The site on this Mesorhizobium DUF4258 domain-containing protein poses a mixed chemical problem. Aromatic side chains on its strands lie beside both acidic and basic groups, with small helical alanines along one side. A nanobody has to cover the nonpolar surface while accommodating the charges around it.

Target sequence: MVRGCDWPKGQATEEIRAIARSDSLTISYKRHAIERIAERNIIMGDVLYVLKTGFVHMEPMETTRAAYKKYAMEGLCPNGGNRTLRVIVVPEKAAVFLKIVSVMWVDEVSTRAGTLNGEDDE

Starting nanobody: QVQLVESGGGLVRPGGSLRLSCAASGSISRFLSMGWYRQAPGKQRELVARIFINGNTEYADSVKGRFTISRDNAKNAVYLQMNSLKPEDTAVYYCNADDLMGDDKEYWGQGTQVTVSS

Predicted structure:
């Protein structure tokens, strides 16, 4: 069976970094992710930085499409100080493609855990 | 909104060939991928072949070397050339398009029956 991108978290780190570092990368953003970036004054360069250098610590999450998983890519970034930025992505390696579903500061998730979990799980 | 209509299915003897076509009601150039899935009675639907927006392709191991997927953006169509057909290729074949780049919708055709039998 051919599967797009269903990786354990350690492999997901390296696979997402490789996609993000490619000169042929195509990125798409969900509207919610664009709104979160603007609302939280997140710099787009830092989102890309985390995609290139971050880590997947959490297990893959399901999407509404069985062929695809979501991954939480996390890391420090040049304009984030000591804060950890989390970028929720859906990768497609064969197309050198990343879909950005959501972006958040990890410290804000713990502050709003009950509300944020229901609001950010798309 | 895009509709997908498959054609080219039928009855064929083992070793024969068929060419499936999937006609789209609109432009296919924006889809992240288009492809073919199949479902035999009592089995789960399985991927057969995908072609991505960048031209890359993927095939199920069971069809590699026998099946070829292609795309014609000008005709808004995707094709599956099936050679050296075997009885185990018998299934309903479905066209699929994935707009993960855009509206996150997945589109399916109604299916076309392929039967490989003596």
């Amino acid at each position: 069976m051919v599967r797009g991108c269903d990786w354990p978290k350690g492999q997901a780190t390296e696979e997402i970094r490789a996609i993000a570092r490619s000169d042929s990368l195509t990125i798409s953003y969900k509207r919610h992710a664009i709104e979160r970036i603007a609302e939280r004054n997140i710099i787009m360069g830092d989102v890309l930085y985390v995609l290139k250098t971050g880590f997947v610590h959490m297990e893959p999450m399901e999407t509404t499409r069985a062929a695809y998983k979501k991954y939480a890519m996390e890391g420090l970034c040049p304009n984030g100080g000591n804060r950890t930025l989390r970028v929720i992505v859906v990768p497609e390696k064969a197309a050198v493609f990343l879909k950005i579903v959501s972006v958040m500061w990890v410290d804000e998730v713990s502050t709003r855990a009950g509300t944020l979990n229901g609001e950010d799980d798309e | 909104q895009v509709q997908l209509v498959e054609s080219g299915g039928g009855l064929v003897r083992p070793g024969g060939s068929l060419r499936l076509s999937c006609a789209a009601s609109g432009s296919i150039s924006r889809f992240l991928s288009m492809g073919w899935y199949r479902q035999a009675p009592g089995k789960q639907r399985e991927l057969v072949a995908r072609i991505f927006i960048n031209g890359n392709t993927e095939y199920a191991d069971s069809v590699k070397g026998r099946f070829t997927i292609s795309r014609d953006n000008a005709k808004n169509a995707v094709y599956l050339q099936m050679n050296s057909l075997k009885p185990e290729d018998t299934a309903v074949y479905y066209c699929n398009a994935d707009d993960l780049m855009g509206d996150d919708k997945e589109y399916w055709g109604q299916g076309t029956q392929v039967t490989v039998s003596s």

Residues are numbered sequentially along each chain, not by an antibody scheme. Each step changes the template, meaning the best binder so far, and is compared with it. All structures and outcomes here are computed from models of the interface, not measured.

The first step changes Ile28 to Thr and Met101 to Phe, and is predicted to impair binding. Binder position 28, in CDR1, has no lasting target contact in either form. In CDR3, Phe101 keeps methionine's backbone hydrogen bond to target Ser28 and its contact with target Phe97, and also reaches target Thr26. These contacts do not explain the loss, and both changes are dropped.

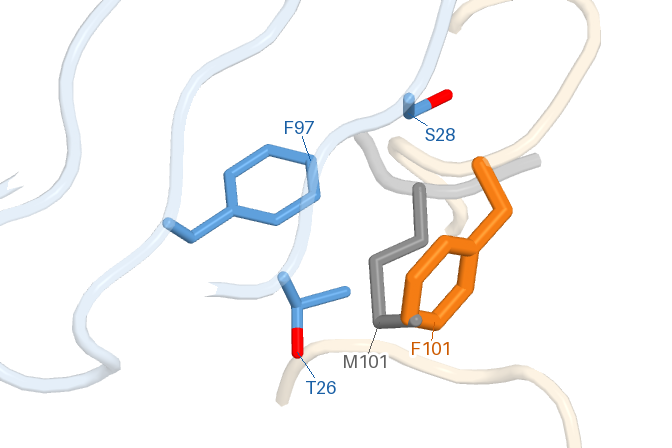
Met101 to Phe beside target Thr26, Ser28 and Phe97, with the old side chain gray, the new one orange and target residues blue. Only one of the repeated predictions is pictured each time, with dashes for its possible hydrogen bonds; the discussion ignores those that don't recur across predictions.

Changing Met101 to Ile leaves predicted binding about the same. Isoleucine, like methionine, rests against target Phe97 and bonds through its backbone to target Ser28, while binder Lys105 gains a backbone hydrogen bond to target Arg65. An aliphatic side chain of similar size seems an adequate substitute, but the template keeps methionine.

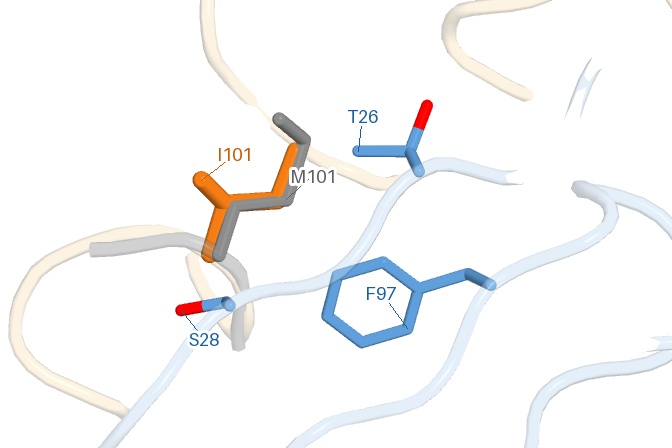
Met101 to Ile, with target Thr26, Ser28 and Phe97.

Leu32 to Trp, in CDR1, is predicted to impair binding severely. Leucine sits against target Glu92, Ala95 and Phe97, whereas the tryptophan variant has no reliable placement on the target. The indole may be too large for that space.

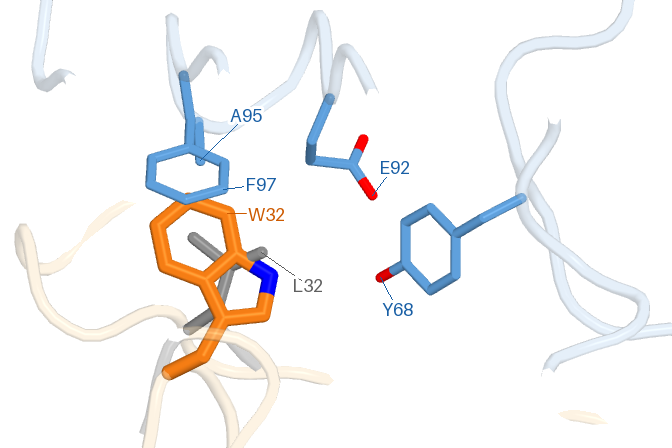
Leu32 to Trp among target Tyr68, Glu92, Ala95 and Phe97.

With Asp98 to Leu, in CDR3, predicted binding is essentially unchanged. Aspartate forms a salt bridge with target Arg65 and a hydrogen bond to target Tyr68; leucine simply lies against that tyrosine. Binder Met101 gains contact with target Thr26, but binder Arg50 loses its salt bridge to target Glu92, and binder Asp104 its backbone bond to Arg65. Nonpolar contact may offset the polar losses. Asp98 stays.

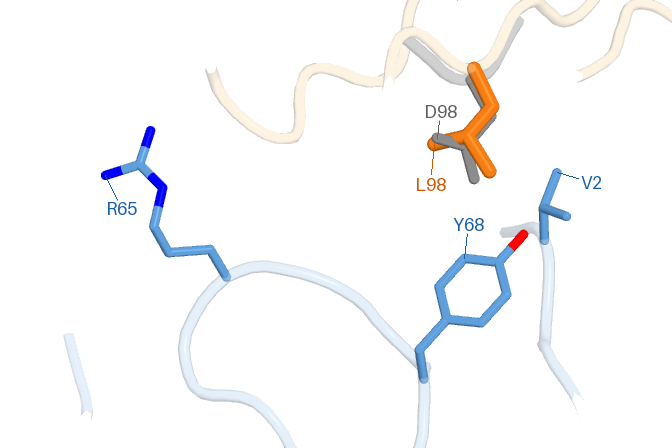
Asp98 to Leu, with target Val2, Arg65 and Tyr68.

The next step, Asp104 to Asn, is predicted to improve binding. This CDR3 aspartate forms salt bridges with target Lys30 and Lys99 and a backbone hydrogen bond to target Arg65. Asparagine instead hydrogen bonds to target Thr64 and Lys99 and leans on Arg65. Elsewhere, binder Asn54 gains a bond to the backbone of target Ala95, while the binder's Arg50 salt bridge and Met101 backbone bond disappear. A neutral amide may cost less to remove from water, or sit more comfortably near target Glu122. Asn104 enters the template.

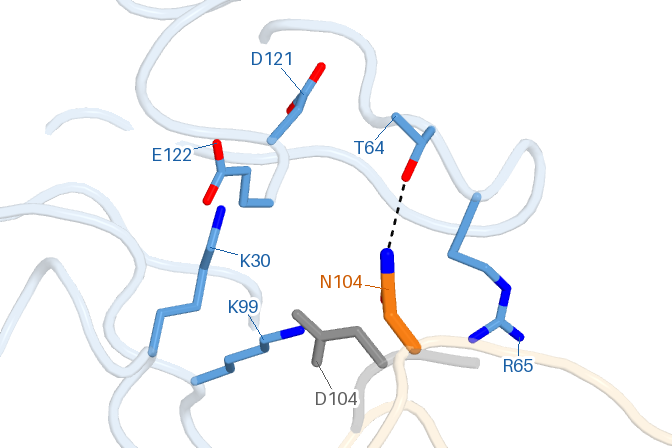
Asp104 to Asn among target Lys30, Thr64, Arg65, Lys99 and Glu122.

In CDR2, Arg50 to Phe is predicted to impair binding. In this template the arginine only grazes target Arg3, Tyr68 and Glu92. Phenylalanine settles against Arg3, which also gains contacts with binder Leu47 and Asp98. Despite those additions, removing a positive charge near target Glu92 may be costly, and Arg50 is retained.

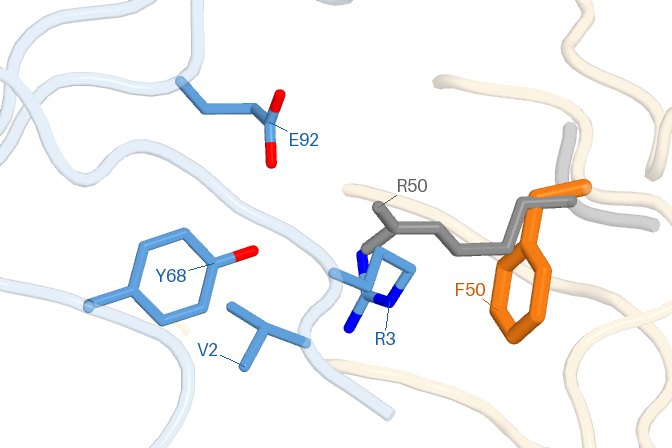
Arg50 to Phe, with target Val2, Arg3, Tyr68 and Glu92.

Combining Arg50 to Phe with Leu100 to Gly is predicted to impair binding greatly. Phe50 again meets target Arg3. Glycine preserves the backbone hydrogen bond to target Lys99 but gives up leucine's packing against target Tyr68, Phe97 and Lys99, and binder Asp98 and Asn104 lose contacts too. Since the pair fares worse than Phe50 alone, the leucine side chain probably matters in covering this aromatic patch.

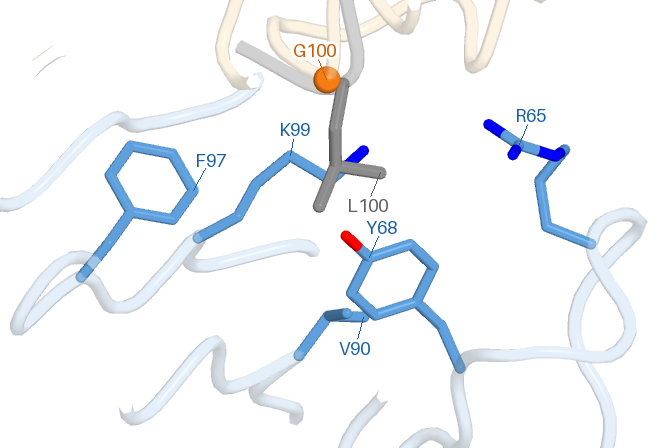
Leu100 to Gly, with target Arg65, Tyr68, Val90, Phe97 and Lys99.

Phe52 to Glu together with Met101 to Gln is predicted to impair binding sharply. In the template, Phe52 covers target Glu92, Ala94 and Ala95, and Met101 touches target Phe97. The variant cannot be positioned with confidence. A carboxylate beside Glu92 is a plausible cause, but both changes replace nonpolar side chains with polar ones, and their effects cannot be separated.

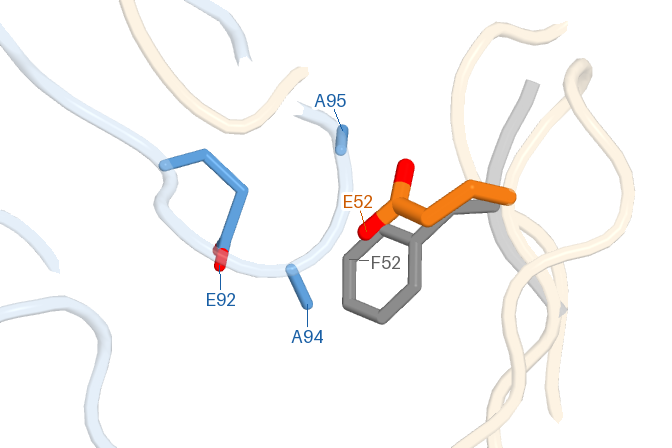
Phe52 to Glu, overlaid on the template's pose, with target Glu92, Ala94 and Ala95.

Changing Leu32 to Tyr is predicted to impair binding by a wide margin. Leucine contacts target Glu92 and Phe97, and with tyrosine no dependable complex emerges. As with tryptophan, bulk is a likely difficulty, and the hydroxyl may lack a partner.

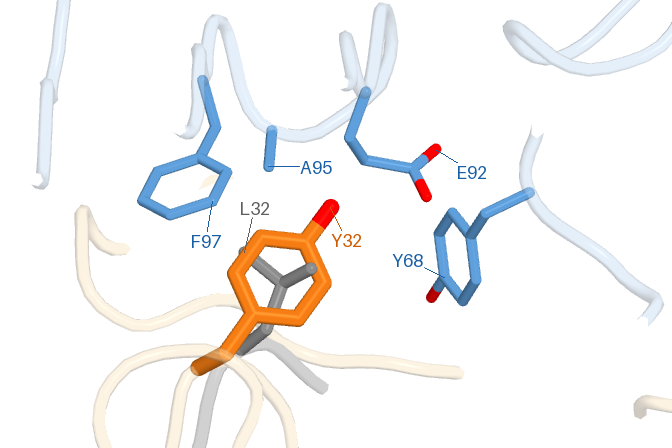
Leu32 to Tyr among target Tyr68, Glu92, Ala95 and Phe97.

A step pairing Phe52 to Val with Leu100 to Trp is predicted to impair binding heavily. It shrinks the side chain lying over target Ala94 and Ala95 and enlarges the one against target Tyr68, Phe97 and Lys99. The resulting pose is too uncertain to read, so a gap at one position, crowding at the other, or both could be responsible.

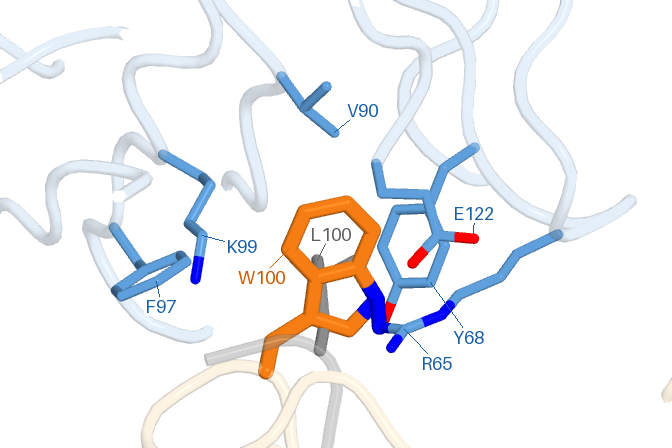
Leu100 to Trp, with target Tyr68, Val90, Phe97 and Lys99.

Leu32 to Phe is predicted to impair binding. The ring keeps leucine's contacts with target Glu92 and Phe97 and adds target Ala95. Binder Arg50 regains its salt bridge and Asn104 bonds to target Arg65, but hydrogen bonds to target Ala94, Tyr68 and Thr64 are lost. Even the smallest of the aromatics tried here seems to disturb the wider fit, so leucine remains.

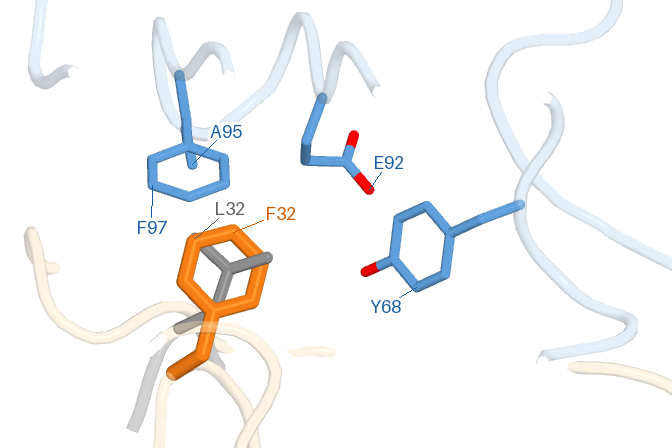
Leu32 to Phe among target Tyr68, Glu92, Ala95 and Phe97.

Ile53 to His together with Asp99 to Asn is predicted to improve binding. Isoleucine has no persistent partner, whereas histidine reaches from CDR2 to target Thr26. Binder position 99 makes no steady contact before or after. The gain could come from the new packing, from an indirect effect of removing a CDR3 charge, or from both. Both changes join the template.

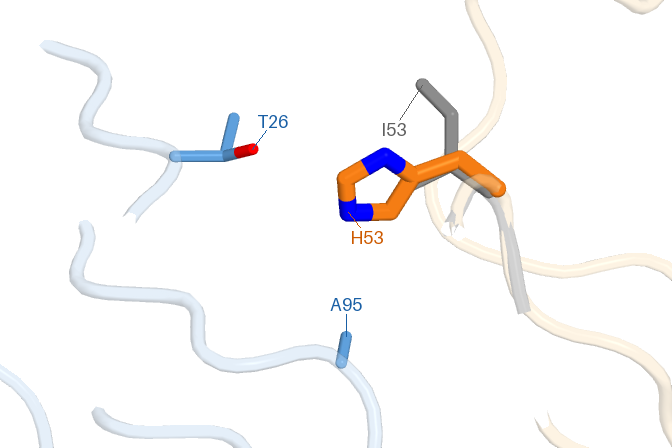
Ile53 to His, with target Thr26 and Ala95.

Changing Asn54 to Trp and Asp98 to Tyr is predicted to impair binding drastically. Asn54 hydrogen bonds to the backbone of target Ala94 and Ala95, and Asp98 engages target Arg65 and Tyr68. The variant finds no convincing orientation, perhaps because large rings cannot reproduce the close polar contacts of these short side chains.

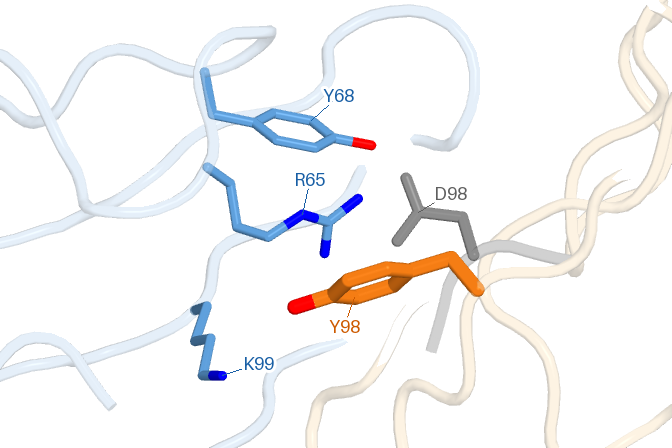
Asp98 to Tyr, overlaid on the template's pose, with target Arg65, Tyr68 and Lys99.

Asp98 to Asn with Leu100 to Phe is predicted to impair binding. Phe100 keeps leucine's contacts, extends to target Arg65 and Val90, and adds a backbone bond to target Ser28. Asn98, however, only brushes target Arg65 and Tyr68, and binder Glu106 also loses its salt bridge to that arginine. Lost charge pairing may outweigh the broader packing, although Leu98 gave up a salt bridge without penalty. Neither change is kept.

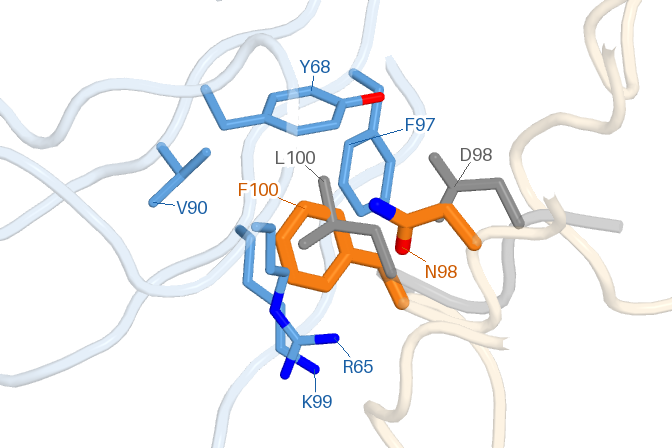
Leu100 to Phe and Asp98 to Asn, with target Arg65, Tyr68, Val90, Phe97 and Lys99.

Together, Asn54 to Gln and Gly102 to Leu are predicted to impair binding strongly. Glutamine still bonds to the backbone of target Ala95 but no longer to that of Ala94. Gly102 skims target Lys99, and leucine there finds no stable contact. The longer amide may fit poorly, or CDR3 may need glycine's flexibility.

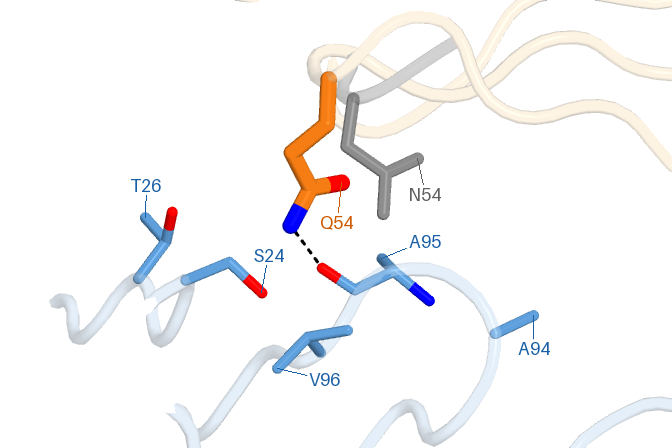
Asn54 to Gln, with target Ser24, Thr26, Ala94, Ala95 and Val96.

The step combining Phe52 to Leu and Met101 to Asn is predicted to impair binding severely. Leu52 holds on to target Ala94 and Ala95 but no longer reaches target Glu92, while Asn101 still touches target Phe97. Both replacements offer less nonpolar surface, which may explain a large loss despite similar contacts.

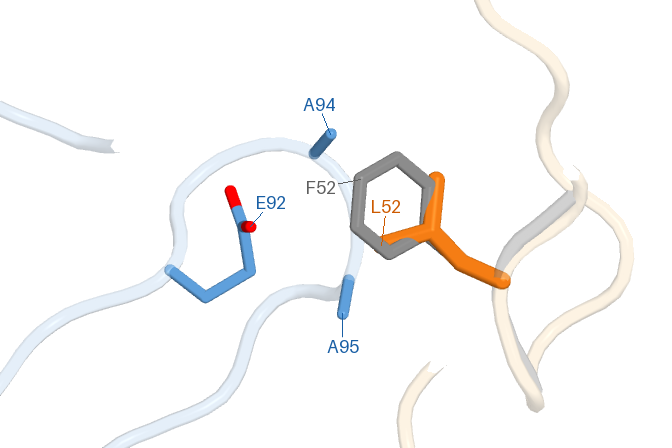
Phe52 to Leu beside target Glu92, Ala94 and Ala95.

On its own, Asn54 to Val is predicted to impair binding greatly. Valine stays against target Ala95, but its side chain cannot hydrogen bond to the backbone there or at target Ala94. Binder His53 also switches from packing to hydrogen bonding with target Thr26. This isolated change is the clearest sign that the target's exposed backbone needs a polar partner.

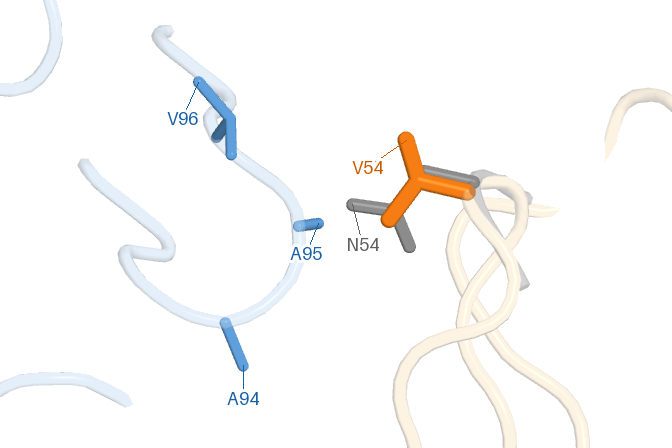
Asn54 to Val beside target Ala94, Ala95 and Val96.

His53 to Pro with Asn104 to Asp is predicted to impair binding sharply. Proline loses the contact with target Thr26, and neighboring binder Asn54 lets go of target Ala95, suggesting a distorted CDR2. Asp104 recovers its salt bridges to target Lys30 and Lys99, an arrangement already less favored than the amide. Both changes may contribute, and neither is carried forward.

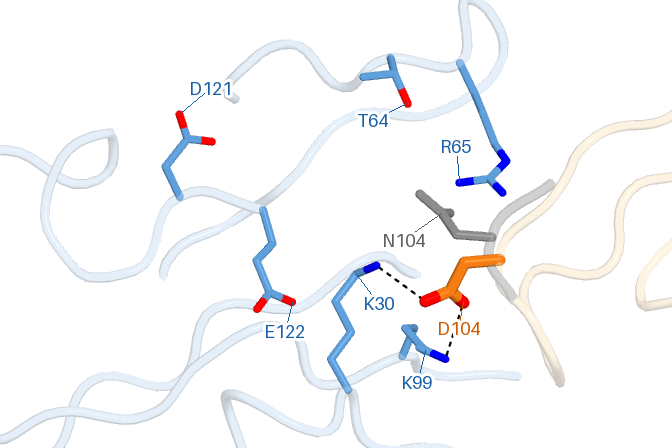
Asn104 to Asp among target Lys30, Thr64, Arg65, Lys99 and Glu122.

The best design overall carries Ile53 to His, Asp99 to Asn and Asp104 to Asn. These changes are predicted to improve binding greatly over the starting nanobody, and the interface is modelled with confidence.

Final nanobody: QVQLVESGGGLVRPGGSLRLSCAASGSISRFLSMGWYRQAPGKQRELVARIFHNGNTEYADSVKGRFTISRDNAKNAVYLQMNSLKPEDTAVYYCNADNLMGDNKEYWGQGTQVTVSS

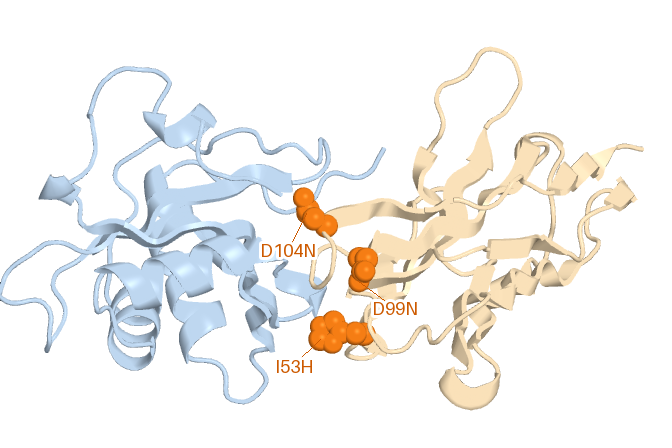
The final complex, with the target pale blue, the binder pale orange and side chains that differ from the start as orange spheres.

Against this target, the predictions favor closely sized nonpolar side chains bordered by short polar ones. Binder Leu32, Leu100 and Met101 gather around target Phe97, and binder Phe52 spans target Glu92, Ala94 and Ala95. Isoleucine serves about as well as methionine at 101. The support for Phe52 comes only from paired changes.

Among the binder's polar positions, the predictions favor asparagine at 54 to meet the backbone of target Ala94 and Ala95, and a neutral amide at 104 beside target Lys99. Arg50 is preferred to phenylalanine near target Glu92, and His53 and Asn99 are supported as a pair. Asp98 and Glu106 complement target Arg65, though leucine is tolerated at 98 in the starting design.

The models argue against aromatics at binder position 32, stripping the side chain from 100, and trading the amide at 54 for a nonpolar group. They also caution against choosing a change just because it adds a salt bridge or more contact, since neither reliably improves predicted binding here.